Interviewer: The target is a DUF448 domain-containing protein from Thermodesulfobacterium.

Target sequence: MVKKGHIPERTCVFCKKRAPKTDFFRFTNQKGNLVFDPEQKLEGRGAYLCKECFDKKDNLKVRAKLLRALRLNLSSDE

Starting minibinder: MSVENVIIALYYAVDMAEDQKPPETARRVEDFANREIARLKAAAASLSEAELRRIHRRLSREIKRRFGVPANPSQ

Predicted starting complex, target first:
């Protein structure tokens, strides 16, 4: 398939901004853990944040969006 | 159970409602969650882990009862 000149678009899970995926920061679920994937090379479902939302990823609302997008839950150490 | 984890659980429920429920219901879930988050932040220093577990369980059940939003994402 032709890949030149076209970059797939993704949607920020928090603000819903749509842009080429190279504009985003990717996170994924690795064996039940939230993992930052800066090179966008890890396998599995991904969740994307734009730069603005990534800069506030310690915000609990942003974290909840990441967890849900990746099918993760909070019960791991309660 | 930490105050932050209960707050994350409330935001998780808001996100599920936005995805699964009509906009009016999702707004009601968000309004409920925001009120409970404010109460949790105001009381955070005085809440034990056991109290937080009870609050989390109660809020999860109440959100499911009132708005039909599942409390646990693991299924």
């Amino acid at each position: 398939m032709v890949k030149k000149g076209h970059i797939p678009e993704r949607t920020c899970v928090f603000c819903k901004k749509r842009a080429p995926k190279t504009d985003f920061f990717r996170f994924t679920n690795q064996k039940g853990n939230l993992v930052f994937d800066p090179e966008q090379k890890l396998e599995g479902r991904g969740a994307y944040l734009c730069k603005e939302c990534f800069d506030k990823k310690d915000n609990l609302k942003v974290r909840a969006k990441l967890l849900r997008a990746l099918r993760l839950n909070l019960s791991s150490d309660e | 159970m930490s105050v932050e984890n209960v707050i994350i659980a409330l935001y998780y429920a808001v996100d599920m409602a936005e995805d699964q429920k009509p906009p009016e219901t999702a707004r009601r879930v968000e309004d409920f969650a925001n009120r409970e988050i404010a109460r949790l932040k105001a009381a955070a220093a005085s809440l034990s882990e056991a109290e937080l577990r009870r609050i989390h369980r109660r809020l999860s059940r109440e959100i499911k009862r009132r708005f039909g939003v599942p409390a646990n994402p693991s299924q």

All structures and binding effects here are computed predictions, with no experimental measurements behind them.

The first candidate changes the binder's N5E. What happens?

Designer: It is predicted to be neutral. N5, in the first helix, only grazes target L74, and glutamate finds no lasting partner, so little seems to be at stake. The starting design stays.

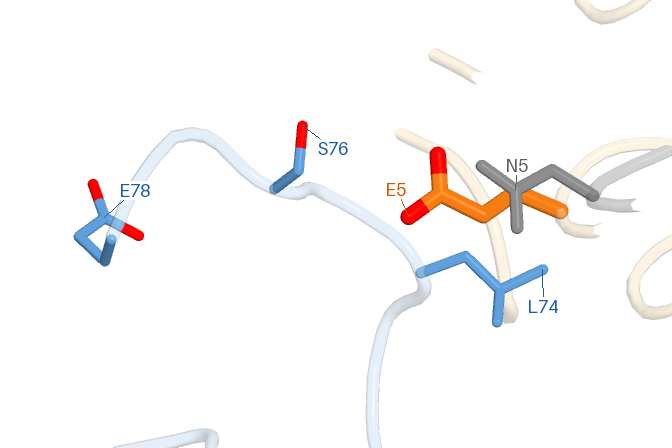
N5E beside target L74, S76 and E78, with the old side chain gray, the new one orange and target residues blue. These views use one predicted model apiece and draw its polar contacts as dashes; the text counts only contacts that most of the models share.

Interviewer: What about E18D, further along that helix?

Designer: Predicted binding is about the same, so E18 remains. The shorter aspartate gives up the salt bridge to target K65, which suggests that this pairing is dispensable.

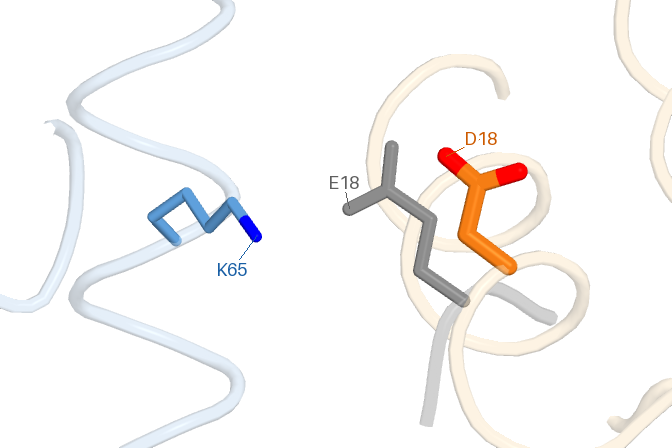
E18D with target K65.

Interviewer: And A45S together with N72P?

Designer: This candidate is expected to be a stronger binder and becomes the best design so far. Binder position 45 lies in the second helix and 72 in the tail loop. Neither has a steady target contact before or after, so the contacts don't explain the gain.

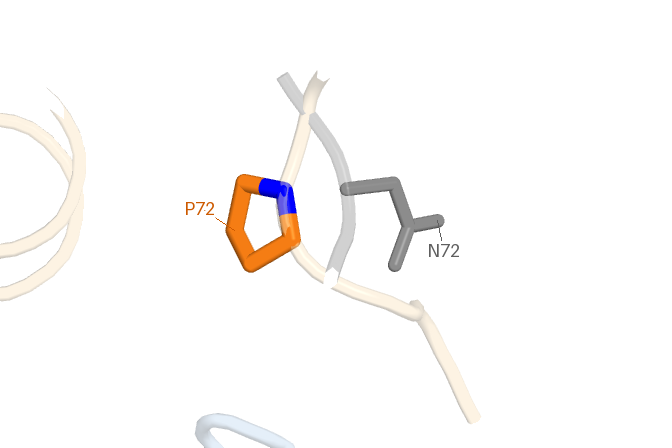
N72P, with no target residue close enough to draw.

Interviewer: How does E4W fare?

Designer: It is a large predicted loss, and we keep E4. The glutamate rests against target L60 from the start of the first helix, whereas with tryptophan no reliable binding arrangement emerges. The bulky ring may fit poorly there.

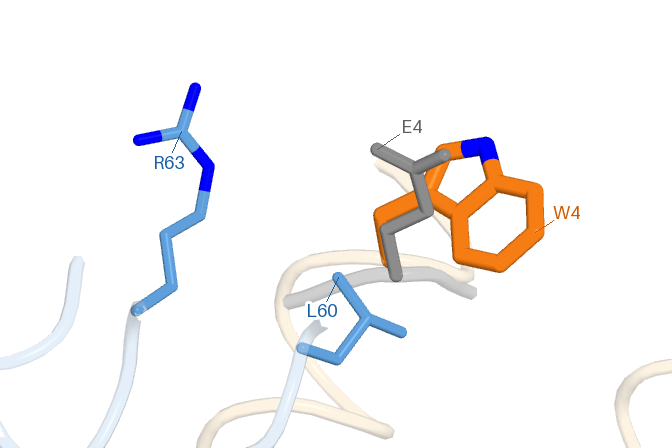
E4W with target L60 and R63.

Interviewer: What comes of A9V with Q75E?

Designer: The pair is predicted to be strongly deleterious and is dropped. Binder A9, in the first helix, sits against target L74, while Q75 at the tail's end brushes target N73, S75 and S76. The changed binder cannot be placed with confidence. Valine might crowd the leucine, but either change could be responsible.

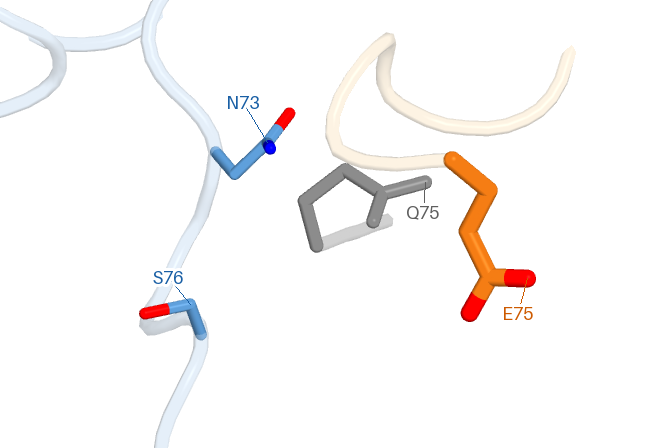
Q75E laid onto the earlier design's pose, with target N73 and S76.

Interviewer: What does P72A do in the tail?

Designer: It is predicted to boost binding, and alanine is carried forward. Neither residue makes a lasting contact with the target. Releasing proline's backbone constraint might help the tail settle, though the contacts offer no evidence for that.

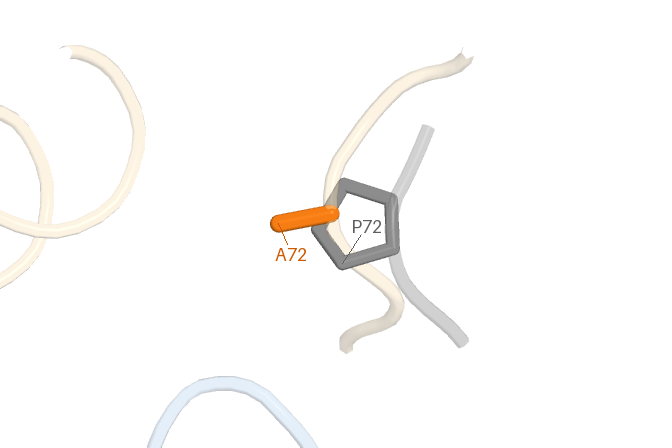
P72A, with no target residue near enough to show.

Interviewer: And E4R?

Designer: A predicted gain, making this the best design so far. Arginine keeps the packing against target L60 and adds a salt bridge to target D77. Binder I8 also picks up D77, and binder A72 now meets target L74. I infer that reaching the acidic residue outweighs having the like charge of target R63 nearby.

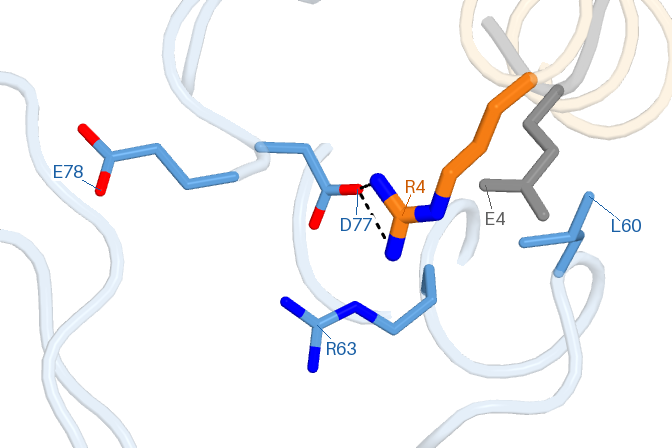
E4R with target L60, R63, D77 and E78.

Interviewer: The next candidate combines R4E and Y11E. How does it do?

Designer: It is expected to be a much weaker binder, with no dependable pose, so both changes are discarded. R4 supplied the bridge to target D77, and Y11, midway along the first helix, lay against target L60 and K61. Earlier designs dock with glutamate at position 4, so replacing the tyrosine's broad ring with a charge probably does much of the damage.

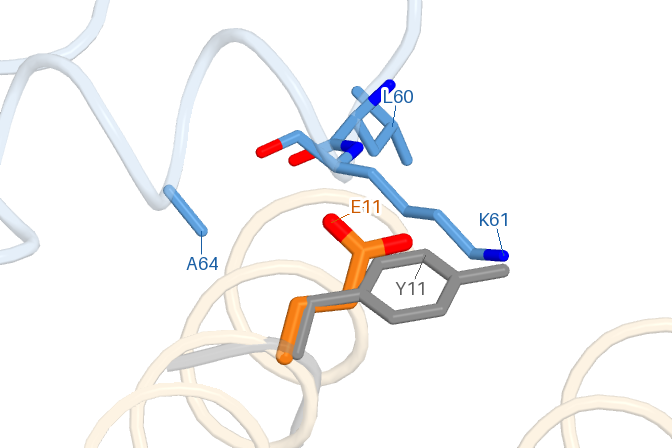
Y11E overlaid on the earlier design's pose, with target L60, K61 and A64.

Interviewer: What about K41E, K64L and S74D together?

Designer: They are predicted to be beneficial, and all three are kept. Binder positions 41 and 64, in the second and third helices, stay off the interface. In the tail, S74 only skimmed target N73 and L74, whereas D74 forms a backbone-to-backbone hydrogen bond with target S75. Binder M1 and N5 now pack against target L74, and I8 trades target D77 for R63. The tail may be better seated, but no single change can take the credit.

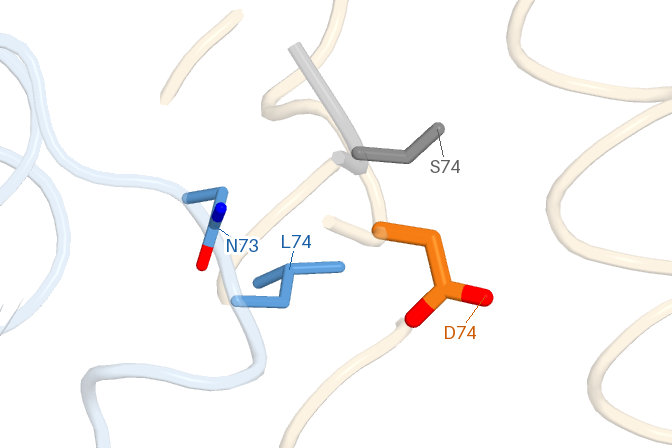
S74D with target N73 and L74.

Interviewer: What happens with A9V and Y12T?

Designer: This candidate is predicted to bind far worse and is set aside. In the first helix, Y12 spanned target L67 and R68, but the small threonine reaches only R68. V9 loses alanine's contact with target L74. Binder M1 also leaves that leucine, R4 loses its salt bridge, and D19 stops packing against target R68. Both new residues branch next to the backbone, which tends to suit helices poorly, so either could contribute.

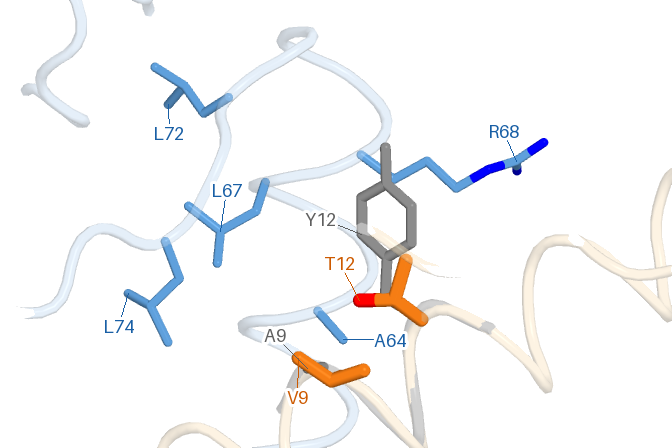
Y12T and A9V with target A64, L67, R68, L72 and L74.

Interviewer: And R4Y with D19A?

Designer: The prediction is a large loss, so the best design so far stands. R4 bonded to both the side chain and backbone of target D77, while D19, at the helix's other end, paired with target R68. The new residues can form neither salt bridge, and no convincing complex appears. Their separate effects are unresolved.

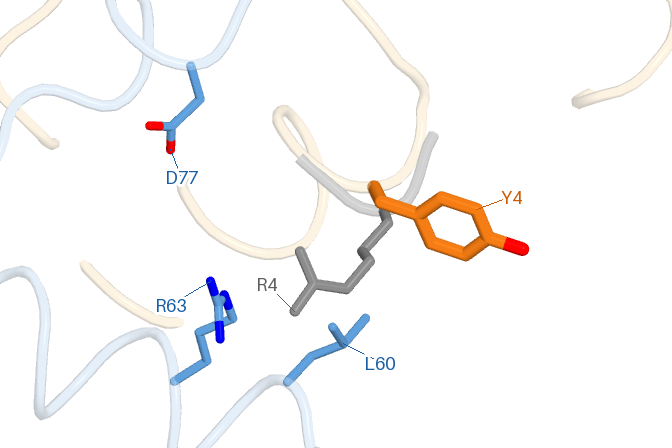
R4Y with target L60, R63 and D77.

Interviewer: How about R4F with Q75N?

Designer: These are predicted to diminish binding, and neither is kept. Phenylalanine still lies against target L60 but cannot make arginine's polar links to D77. Binder N75 gains a hydrogen bond to target N73, while its neighbor D74 loses the backbone bond to target S75. The new bond apparently fails to make up for those losses.

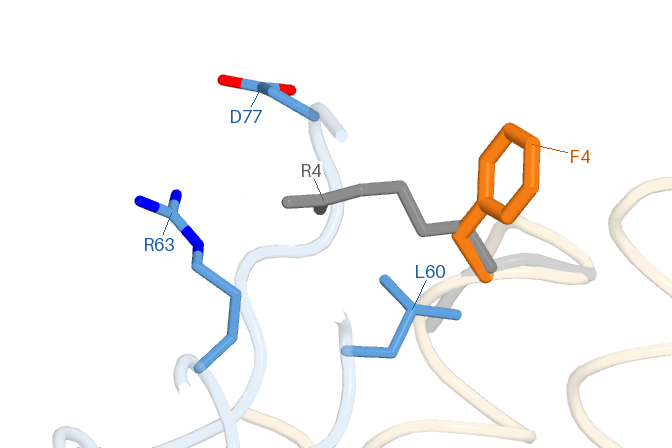
R4F with target L60, R63 and D77.

Interviewer: What does A9R do alone?

Designer: It is predicted to be highly deleterious, so alanine stays. Arginine still touches target L74, and binder Y12 joins it, but M1 and N5 lose that leucine and R4 loses its bridge to target D77. Salt bridges do appear from binder E18 to target K65 and from binder E30 to target K61. My reading, consistent with both valine candidates, is that a larger residue here disturbs the fit around the leucine.

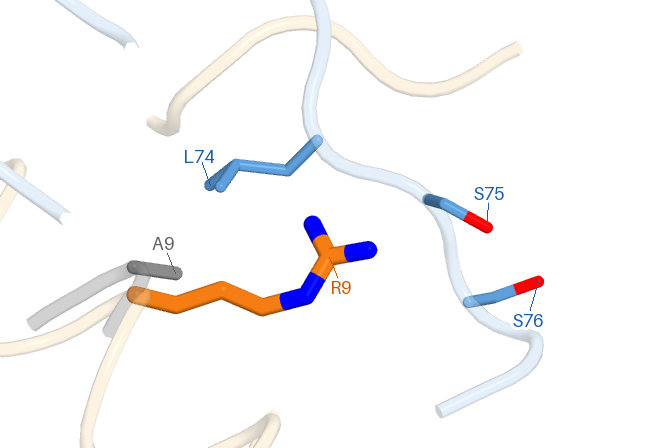
A9R with target L74, S75 and S76.

Interviewer: Next come D15I and M16I, neighbors in the first helix. What is the result?

Designer: A far weaker binder is expected, and both are rejected. D15 formed salt bridges with target K65 and R68, plus a backbone hydrogen bond involving R68. I15 offers only packing, against those residues and target A64. I16 touches R68 as methionine did. Binder I8 regains target D77, but M1, N5 and D19 lose packing contacts. Removing the acid from a basic patch is the likeliest cause, though it isn't tested alone.

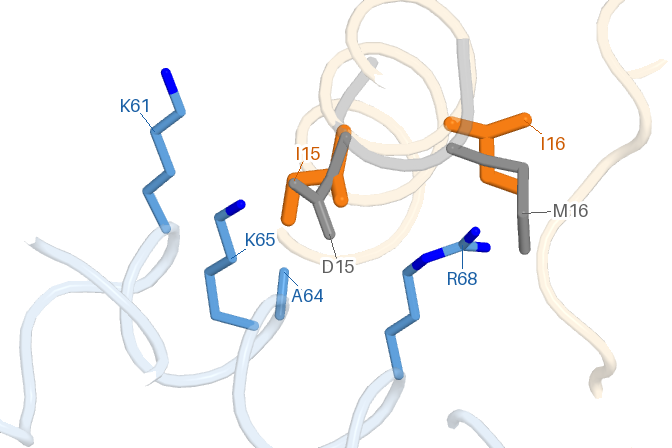
D15I and M16I with target K61, A64, K65 and R68.

Interviewer: And D19K?

Designer: It is predicted to diminish binding sharply, so D19 stays. Lysine still rests against target R68, but the salt bridge gives way to a positive charge near target K16 and R68. Repulsion plausibly shifts the binder: E18 gains a bridge to target K65, while M1, I8 and D74 lose their respective contacts with target L74, R63 and S75.

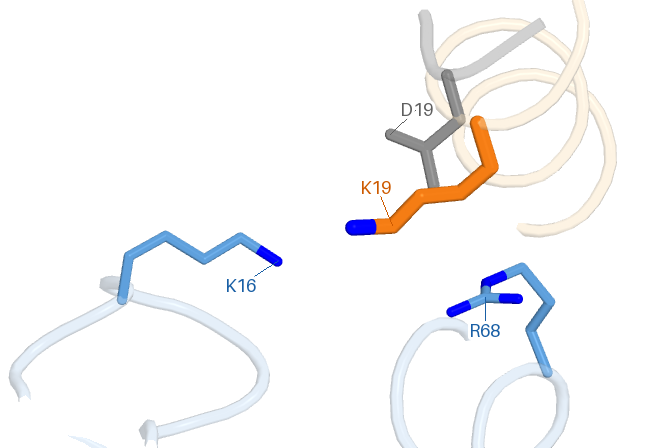
D19K with target K16 and R68.

Interviewer: What about D19M at the same position?

Designer: That is predicted to be neutral, and the best design so far is unchanged. Methionine preserves the packing against target R68 without a salt bridge. This suggests that the acid is optional when packing remains, and that lysine's problem is its charge.

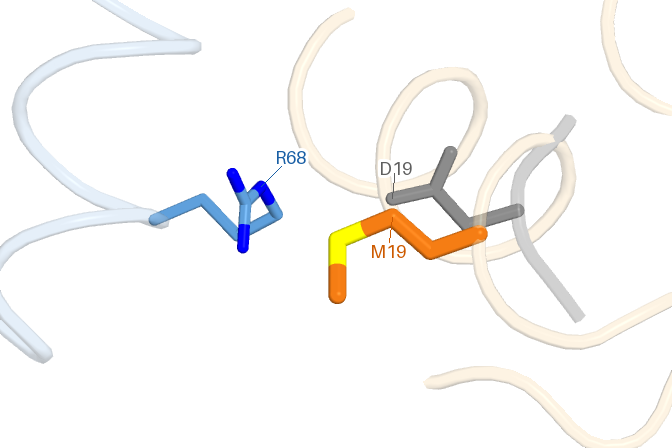
D19M with target R68.

Interviewer: How do M1F, M16E and P73H fare together?

Designer: They are predicted to bind worse and are not adopted. At the binder's N-terminus, F1 touches target L74 as methionine did. E16 keeps its packing against target R68 and adds a salt bridge. In the tail, H73 retains the backbone bond to target L74 but loses proline's packing against N73. Binder N5 also leaves that leucine, and D74 loses its bond to target S75. A looser tail may outweigh the new bridge, but the changes can't be separated.

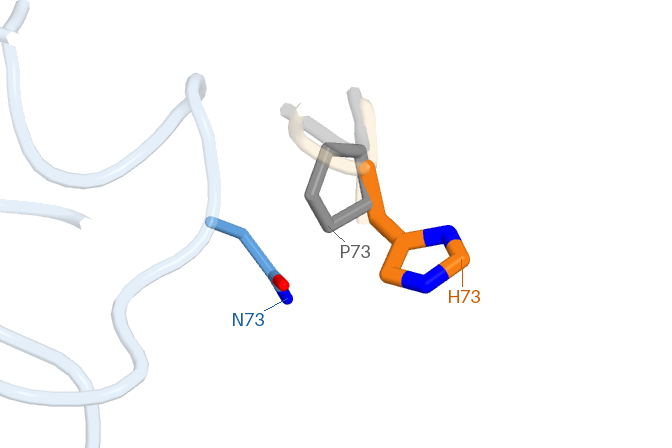
P73H with target N73.

Interviewer: Which design comes out best overall?

Designer: The one carrying E4R, K41E, A45S, K64L, N72A and S74D. It is predicted to bind far better than the start, with a confidently modelled interface.

Final sequence: MSVRNVIIALYYAVDMAEDQKPPETARRVEDFANREIARLEAAASSLSEAELRRIHRRLSREILRRFGVPAAPDQ

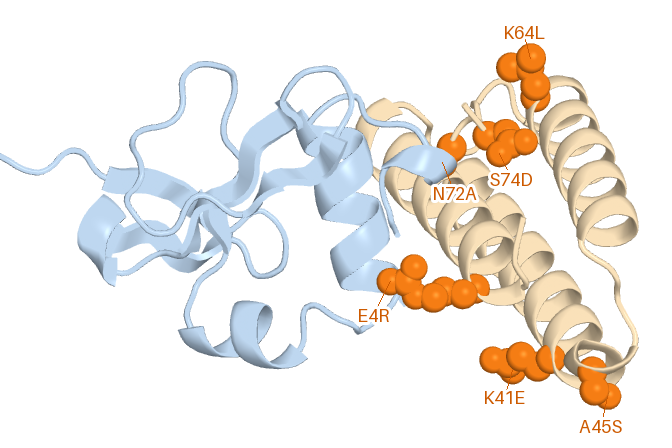
The final complex, with the target pale blue, the binder pale orange and side chains that differ from the start as orange spheres.

Interviewer: What does this target want from a binder?

Designer: The predictions favor a helix with a nonpolar middle and well-placed charges on either side. Binder I7, I8, Y11 and Y12 cover the target stretch from L60 to R68, and the two tyrosine rings appear worth keeping. Arginine is preferred at binder position 4, reaching target D77, and an acid at 15 appears to suit target K65 and R68. Position 19 accepts aspartate or methionine, while the salt bridge from 18 seems optional.

Around target L74, the predictions favor a small alanine at binder position 9 and a tail with A72, P73 and D74 that forms backbone hydrogen bonds with target L74 and S75. They argue against aromatic rings at binder position 4, larger side chains at 9, shrinking the tyrosines to small polar or acidic residues, and a positive charge at 19.